# Substitutions in a nanobody against an arylsulfatase

The surface this nanobody covered was the end of a helix, the loop leading out of it and some neighbouring helical residues, on an arylsulfatase from Alphaproteobacteria. All structures and binding effects described here were computed, not measured.

The target sequence, possibly one domain of the enzyme: MVNARIGVLSPVNLAFPAVKDAFSELWPEADPICLLDESLYTDFVNSDFTVQPNLPEEAYTRIANLFQYSKNTGVDGIIFCGSVFGALVEEGRKALDIPVLTSFEGMIEEAFSFGSRIGIVTTAEGSLSCLIDDINRYADNNLAEYTIVSEVADGAFQKALDGDIESSDAMVIESASLVTECDSLMLGQFSMGRVAQKIINIVEKPVLTAPECAVKKMKRLMEV

The starting nanobody, 125 residues long: QVQLVESGGGVVQTGDSLMLSCTVSGHISSNPLMGWFRQTPRKQREFVAAINAAGTKSIYGNSVKGRFTVSRDNAKNMVYLRMNSLKPEDTAVYFCAVKSLFGGPFDSPDSYIYWGQGTQVTVSS

Predicted complex (target, then binder):
């Protein structure tokens, strides 16, 4: 009993739980099929979370081959969870006749629907940079004007790794509360779904998560 | 559900001015970037102009820059193209279109998801 079969492609295993939770809550009829290629980060990503500048054709080719492989398994659409690869995904999907979504595009679209003042909270500077790069490409392609206000909840990621989830969440919530001059607040990492509901209860603006917005966008695309 | 209707086309003389209008109706979840394209029978659609959601920034194809002006009135859901100093080379069917937010560059027809039926502009020598 498979209505829509959606490829969920990721360079890291850690992205899959949040996406599967979003499917269960927002689109339980769909069949998300995960494909992990951890070599993408090893082979193409620098320590500053950028694609290595001397290998862009190889990274493009590898990602395009993954899309074609996933399509050949019978998926109706693809969500790609590798945030550092946004530009390459946007280029690589041109060769496919099924929808392929970047990690952040659903969230970016929804943020701009609330206004041009974009708020962001992350637990890592690299995640913030990737999201800003995606926003800049979106803005260039749409002649959009915008401002960004952001906070990085420094140390929250390490607290979560140490198993202190309550301290990690408290740090993220405090950082989110400091992002005030915006029309919406984006949570800039896929793993922040856990804390999103707590932030919604505290801030007086829309709070957006990448996995939920990606699933909502894919569902709309399939509902024709 | 989304409909675009162009109007204002017609037959004019070289050097004349003409203003095209595009009425946008139906359910659009946000104000999109709007584009104008034109097409002659043997060619692909040519980019003419685009205007951002807020109406504060616009860009033009090289062949019309300085002669054409795009504008919008979001309260009325209208987009306009003012065409000055018309030339026979401007003869074409003119289309307005709604851009897909992540559909790629504003000057590519492939980036646009809803199209009007077009209105004919004919510029006589």
């Amino acid at each position: 009993m498979v209505n829509a079969r959606i490829g969920v492609l990721s360079p890291v295993n850690l992205a899959f739980p949040a996406v599967k939770d979003a499917f269960s809550e927002l689109w339980p009829e769909a069949d998300p099929i995960c494909l992990l290629d951890e070599s993408l980060y090893t082979d193409f990503v620098n320590s500053d979370f950028t694609v290595q500048p001397n290998l862009p054709e190889e990274a493009y080719t590898r990602i395009a081959n993954l899309f074609q492989y996933s399509k050949n398994t019978g998926v109706d659409g693809i969500i790609f969870c590798g945030s550092v690869f946004g530009a390459l995904v946007e280029e690589g999907r041109k060769a496919l006749d099924i929808p392929v979504l970047t990690s952040f595009e659903g969230m970016i679209e929804e943020a701009f629907s609330f206004g041009s003042r974009i708020g962001i909270v992350t637990t890592a500077e690299g995640s913030l940079s990737c999201l800003i790069d995606d926003i800049n490409r979106y803005a260039d392609n749409n002649l959009a004007e915008y401002t960004i206000v952001s906070e990085v909840a420094d140390g929250a990621f390490q607290k979560a790794l140490d198993g202190d989830i309550e301290s990690s969440d408290a740090m993220v919530i405090e950082s989110a509360s400091l992002v005030t001059e915006c029309d919406s607040l984006m949570l800039g990492q896929f793993s922040m779904g856990r804390v999103a509901q707590k932030i919604i209860n505290i801030v007086e603006k829309p709070v957006l998560t990448a996995p939920e917005c990606a699933v909502k966008k894919m569902k709309r695309l399939m509902e024709v | 559900q989304v409909q675009l209707v162009e109007s204002g086309g017609g037959v004019v003389q070289t050097g004349d001015s003409l203003m095209l209008s595009c009425t946008v109706s139906g359910h659009i979840s946000s104000n999109p970037l709007m584009g104008w394209f034109r097409q002659t029978p043997r060619k692909q659609r040519e980019f003419v102009a685009a205007i951002n959601a807020a109406g504060t920034k616009s860009i033009y194809g090289n062949s019309v820059k300085g002669r054409f002006t795009v504008s919008r009135d979001n309260a009325k859901n209208m987009v306009y193209l003012r065409m000055n100093s018309l030339k026979p080379e401007d003869t074409a069917v003119y289309f307005c279109a709604v851009k897909s937010l992540f559909g790629g560059p504003f000057d590519s027809p492939d980036s646009y998801i809803y199209w009007g039926q077009g209105t004919q502009v004919t510029v006589s020598s």

Numbering is sequential along each chain and follows no antibody scheme.

At the start, the binder's Leu33 (CDR1), Asn52, Lys57 and Ile59 (CDR2) and Phe106 (CDR3) surrounded the target's Leu143. The binder's Thr56 hydrogen-bonded to target Glu145, while CDR3 engaged target Asn141 and Asn142 and reached toward Glu109 and Tyr138. Each candidate was made from the current lead and compared with it.

## Gly104Tyr

Gly104Tyr, in CDR3, ranked far worse than the starting design. The glycine had only grazed the target's Asn141, and the candidate could not be docked with confidence. A bulky ring may have been hard to accommodate in this version of the loop, but so faint a contact explained little.

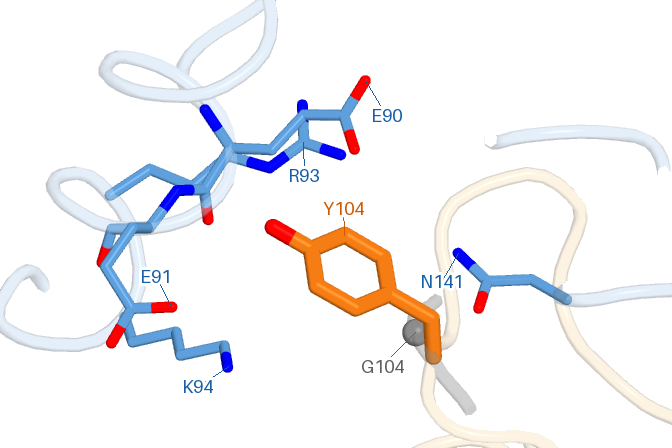
Gly104Tyr laid onto the earlier pose near target Arg93 and Asn141, with the old residue gray, the new one orange and target residues blue. The close-ups each come from a single predicted structure, whose polar contacts are dashed; the text follows the consensus of the predictions, so the two can differ.

## Lys99Ser

Lys99Ser, also in CDR3, was predicted to impair binding severely. The lysine had hydrogen-bonded to the target's Asn142 and to the backbone of Asn141, and with serine no reliable binding mode emerged. Serine can donate a hydrogen bond, but it was probably too short to reach these partners.

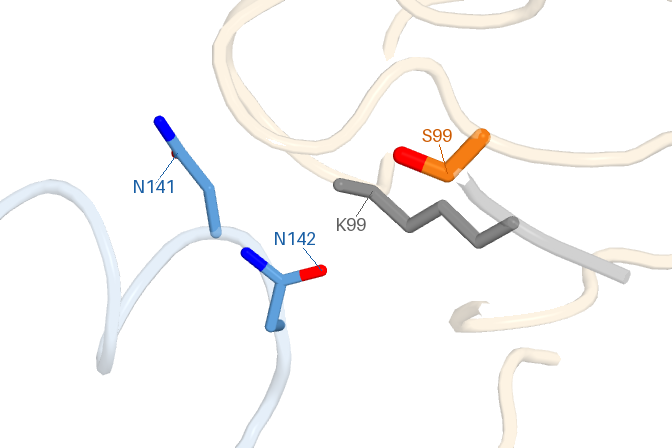
Lys99Ser with target Asn141 and Asn142.

## Asn52Val

The CDR2 candidate Asn52Val was expected to be a much weaker binder. Asparagine had both rested against the target's Leu143 and hydrogen-bonded to its backbone. Valine could supply only the nonpolar half of that arrangement, which may be why the candidate's placement became uncertain.

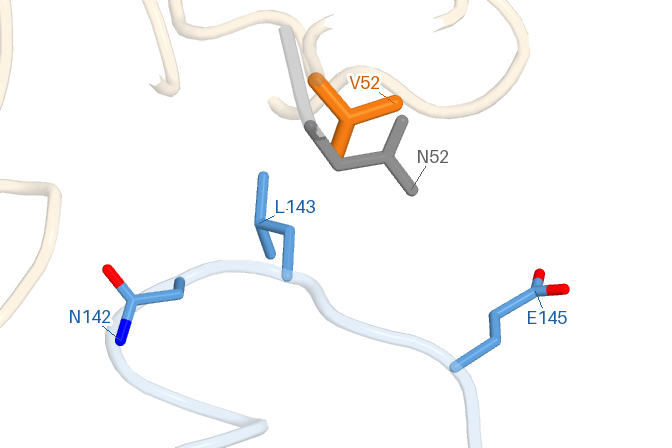
Asn52Val with target Asn142, Leu143 and Glu145.

## Ala50Trp and Asn52Trp

Together, Ala50Trp and Asn52Trp in CDR2 ranked far worse and yielded no dependable complex. Ala50 had just brushed the target's Leu143, next to the hydrogen bond from Asn52. Two indole rings plausibly crowded that leucine and sacrificed the bond, though their effects could not be separated.

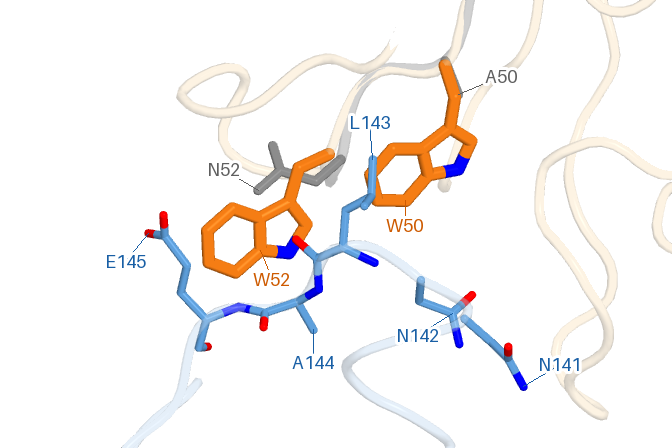
Ala50Trp and Asn52Trp laid onto the earlier pose, beside target Asn141 through Glu145.

## Leu101Phe and Phe106Lys

Combining Leu101Phe with Phe106Lys in CDR3 was predicted to impair binding greatly. Leu101 had leaned on the target's Glu109 and bonded through its backbone to Asn142, while Phe106 had covered target Leu143. The new complex was too uncertain to read. Extra bulk at 101 or a charge beside the target's leucine could each have been responsible.

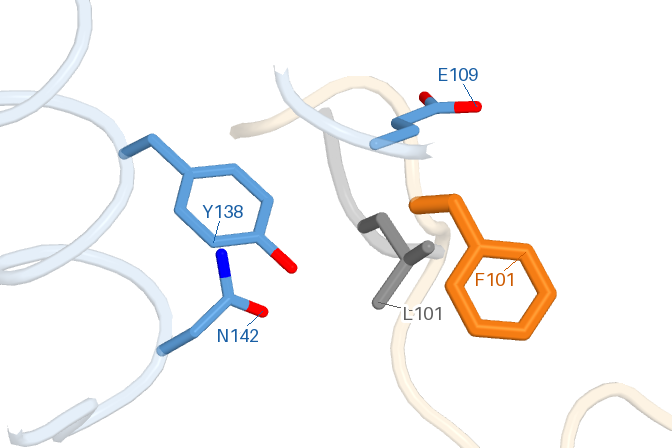
Leu101Phe laid onto the earlier pose, with target Glu109, Tyr138 and Asn142.

## Ser100Thr

Ser100Thr ranked about level with the current lead and was not kept. Either side chain at this CDR3 position made only glancing contact with the target's Asn142, so the added methyl had little to act on. The backbone hydrogen bond from the binder's Phe102 to target Arg93 disappeared at no evident cost.

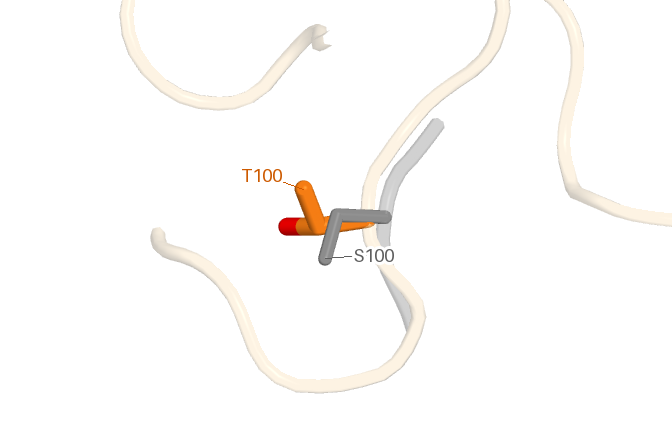
Ser100Thr, with no target residue near enough to draw.

## Leu101Ile and Phe102Tyr

With Leu101Ile and Phe102Tyr in CDR3, the nanobody was expected to be a weaker binder. Leu101 had contacted the target's Glu109 and Asn142. Phe102 had lain against target Glu105, Ile108, Glu109 and Tyr138, its backbone bonded to Arg93. No trustworthy placement replaced these contacts, so branching near the backbone at 101 and the added hydroxyl at 102 both remained suspects.

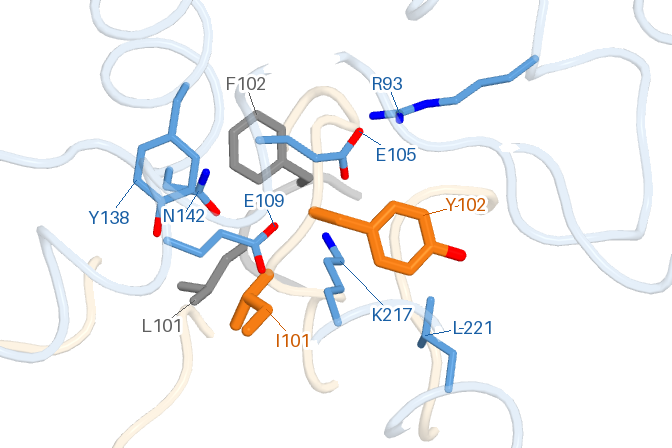
Leu101Ile and Phe102Tyr among target residues including Arg93, Glu105, Glu109 and Tyr138.

## Leu101Ala

Leu101Ala ranked better and became the current lead. Alanine retained both the contact with the target's Glu109 and the backbone hydrogen bond to Asn142, so neither required the long side chain. The unchanged contacts did not explain the gain, though a smaller residue may have let CDR3 settle more easily against this polar surface.

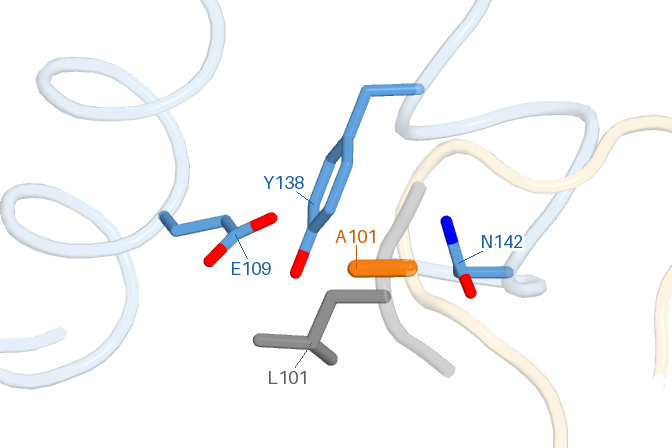
Leu101Ala with target Glu109, Tyr138 and Asn142.

## Asn52Thr and Gly103Ser

Pairing Asn52Thr in CDR2 with Gly103Ser in CDR3 made for a much weaker predicted binder, with no well-defined position on the target. Gly103 had been only marginally in contact with target Arg93. Threonine, although polar, may have been too short to reproduce the bond from Asn52 to the backbone of target Leu143. That would fit the earlier results at 52, but the serine could also have contributed.

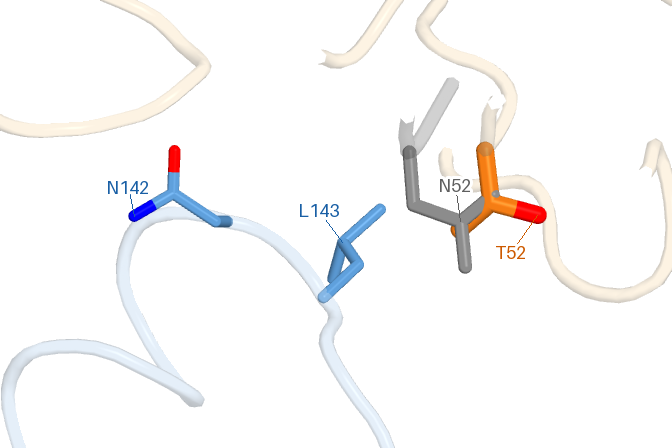
Asn52Thr with target Asn142 and Leu143.

## Phe102Asp and Phe106Tyr

Phe102Asp and Phe106Tyr were jointly predicted to improve binding, and both were carried forward. Position 102 gave up its aromatic contacts and its bond to the target's Arg93, making a backbone hydrogen bond to Asn142 instead. Tyr106 still covered target Leu143 and now met Asn141 too.

Elsewhere, the binder's Gly103 gained a backbone bond to target Asn141, and Lys57 came against target Glu145. Lys99 lost its hold on target Asn141, and Ala101 left target Glu109. CDR3 seemed to have reseated around the helix end, a shift that could not be credited to either substitution alone.

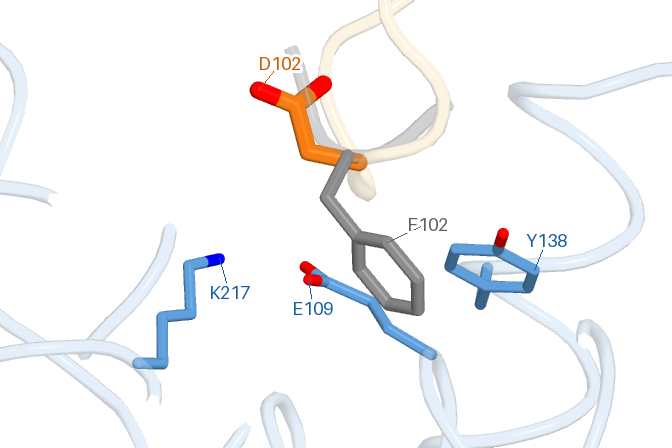
Phe102Asp, with the old binder laid onto the new pose, near target Glu109, Tyr138 and Lys217.

## Ser58Lys

Ser58Lys, in CDR2, left predicted binding essentially unchanged and was set aside. Serine had skimmed the target's Leu143, whereas lysine found no lasting partner. The binder's neighbouring Lys57 gained a hydrogen bond to the backbone of target Ala144, with no apparent benefit.

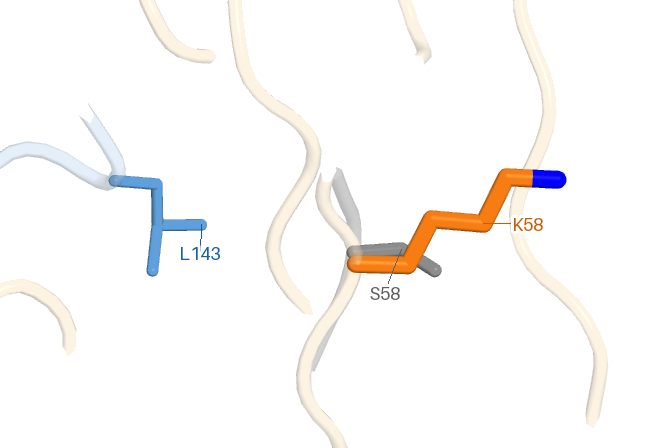
Ser58Lys with target Leu143.

## Ala101Leu and Pro105Asn

The CDR3 pair Ala101Leu and Pro105Asn ranked worse than the current lead. Position 101, by now bonded through its backbone to the target's Tyr138, kept that bond. Asn105 lay against target Asn141 and hydrogen-bonded to it, where proline had hardly reached. The added contact therefore did not explain the result. Restoring leucine may have undone the earlier gain, or losing proline may have loosened the loop.

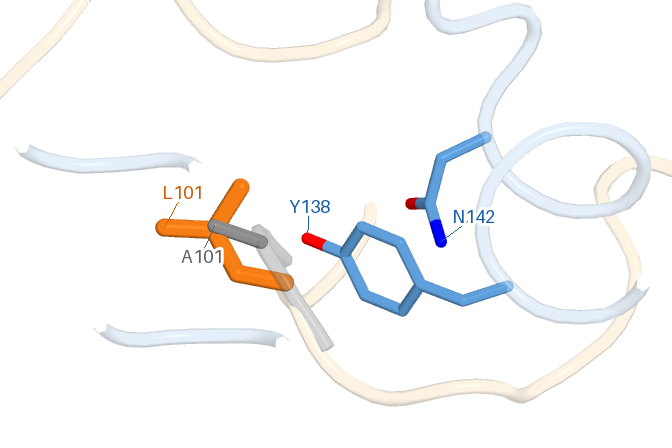
Ala101Leu with target Tyr138 and Asn142.

## Lys99Ile

Lys99Ile was predicted to impair binding sharply. In the current lead, lysine still hydrogen-bonded to the target's Asn142, which isoleucine's side chain cannot do, and the candidate had no convincing binding mode. Taken with the serine result, this suggested that position 99 needed both length and a polar tip.

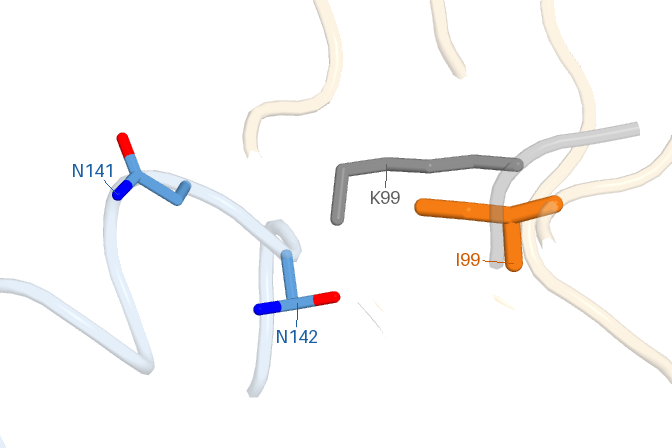
Lys99Ile with target Asn141 and Asn142.

## Tyr106Ile

A weaker binder was expected from Tyr106Ile. Isoleucine touched the same target residues, Asn141 and Leu143, and the binder's Lys99 even regained its bond to the Asn141 backbone. The contacts alone did not account for the drop, but a flat ring may have covered this patch better than a branched side chain.

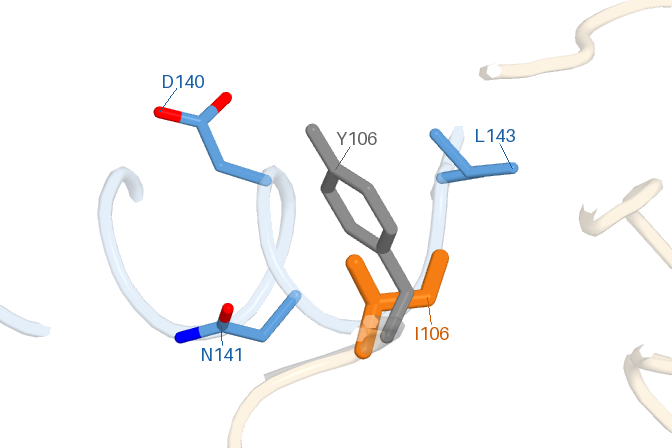
Tyr106Ile with target Asp140, Asn141 and Leu143.

## Ala54Pro and Gly104Arg

Ala54Pro in CDR2 and Gly104Arg in CDR3 ranked better together and joined the current lead. Neither residue at 54 contacted the target consistently, and arginine, like glycine, only grazed target Asn141, so direct contacts offered no explanation. Proline may have stiffened CDR2, or arginine may have suited this acidic target. Position 104 evidently could hold a large residue, although the earlier tyrosine had been tried before CDR3 was reseated.

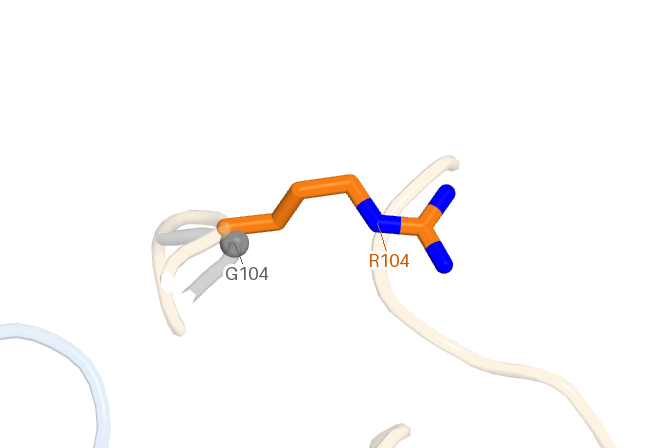
Gly104Arg, with no target residue close enough to be shown.

## Asn31Leu and Ser58Lys

Asn31Leu in CDR1, combined with Ser58Lys in CDR2, made no appreciable difference to the ranking, and neither was adopted. Position 31 stayed clear of the target in both forms, and position 58 again lost its faint contact with target Leu143. Both appeared peripheral to the interface.

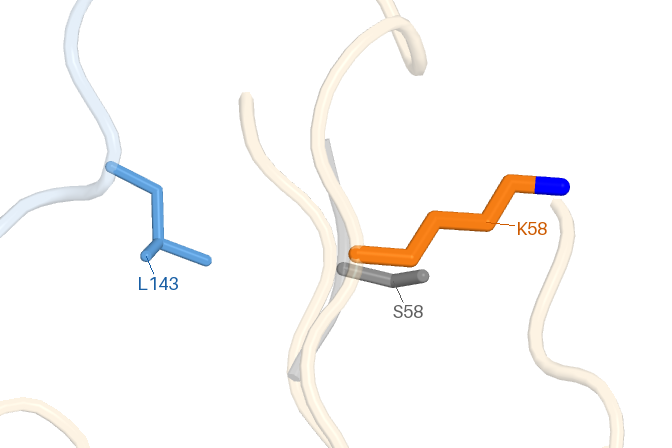
Ser58Lys beside target Leu143.

## The final design

The best design overall carried Ala54Pro, Leu101Ala, Phe102Asp, Gly104Arg and Phe106Tyr. It ranked far better than the start, and its interface was predicted with confidence.

Its sequence: QVQLVESGGGVVQTGDSLMLSCTVSGHISSNPLMGWFRQTPRKQREFVAAINAPGTKSIYGNSVKGRFTVSRDNAKNMVYLRMNSLKPEDTAVYFCAVKSADGRPYDSPDSYIYWGQGTQVTVSS

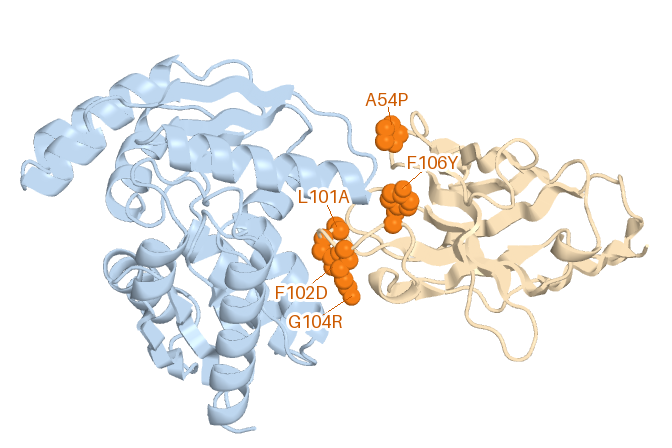
The whole final complex, with the target pale blue, the binder pale orange and side chains that differ from the start as orange spheres.

## What this target wants from a binder

The predictions favored a grip centred on the target's Asn141, Asn142 and Leu143. That leucine was enclosed by the binder's Leu33, Asn52, Lys57, Ile59 and Tyr106, while Thr56 and Lys57 engaged target Glu145. The target's asparagines were met by the side chain of Lys99 and the backbones of Asp102, Gly103 and Tyr106.

In the binder, the preferred side chains were asparagine at 52 to reach the target's backbone, a long hydrogen-bond donor at 99, a small residue at 101 and an aromatic ring at 106. The broad contacts of Phe102 were dispensable when aspartate arrived together with Tyr106. Pro54 and Arg104 were likewise supported only as a pair.

The predictions argued against replacing Asn52 or Lys99, enlarging 101, removing the ring at 106 and, at least in the starting loop, putting tyrosine at 104. Crowding CDR2 with tryptophans also fared badly, while the substitutions tried at 31, 58 and 100 offered little. An extra hydrogen bond did not by itself mean stronger predicted binding.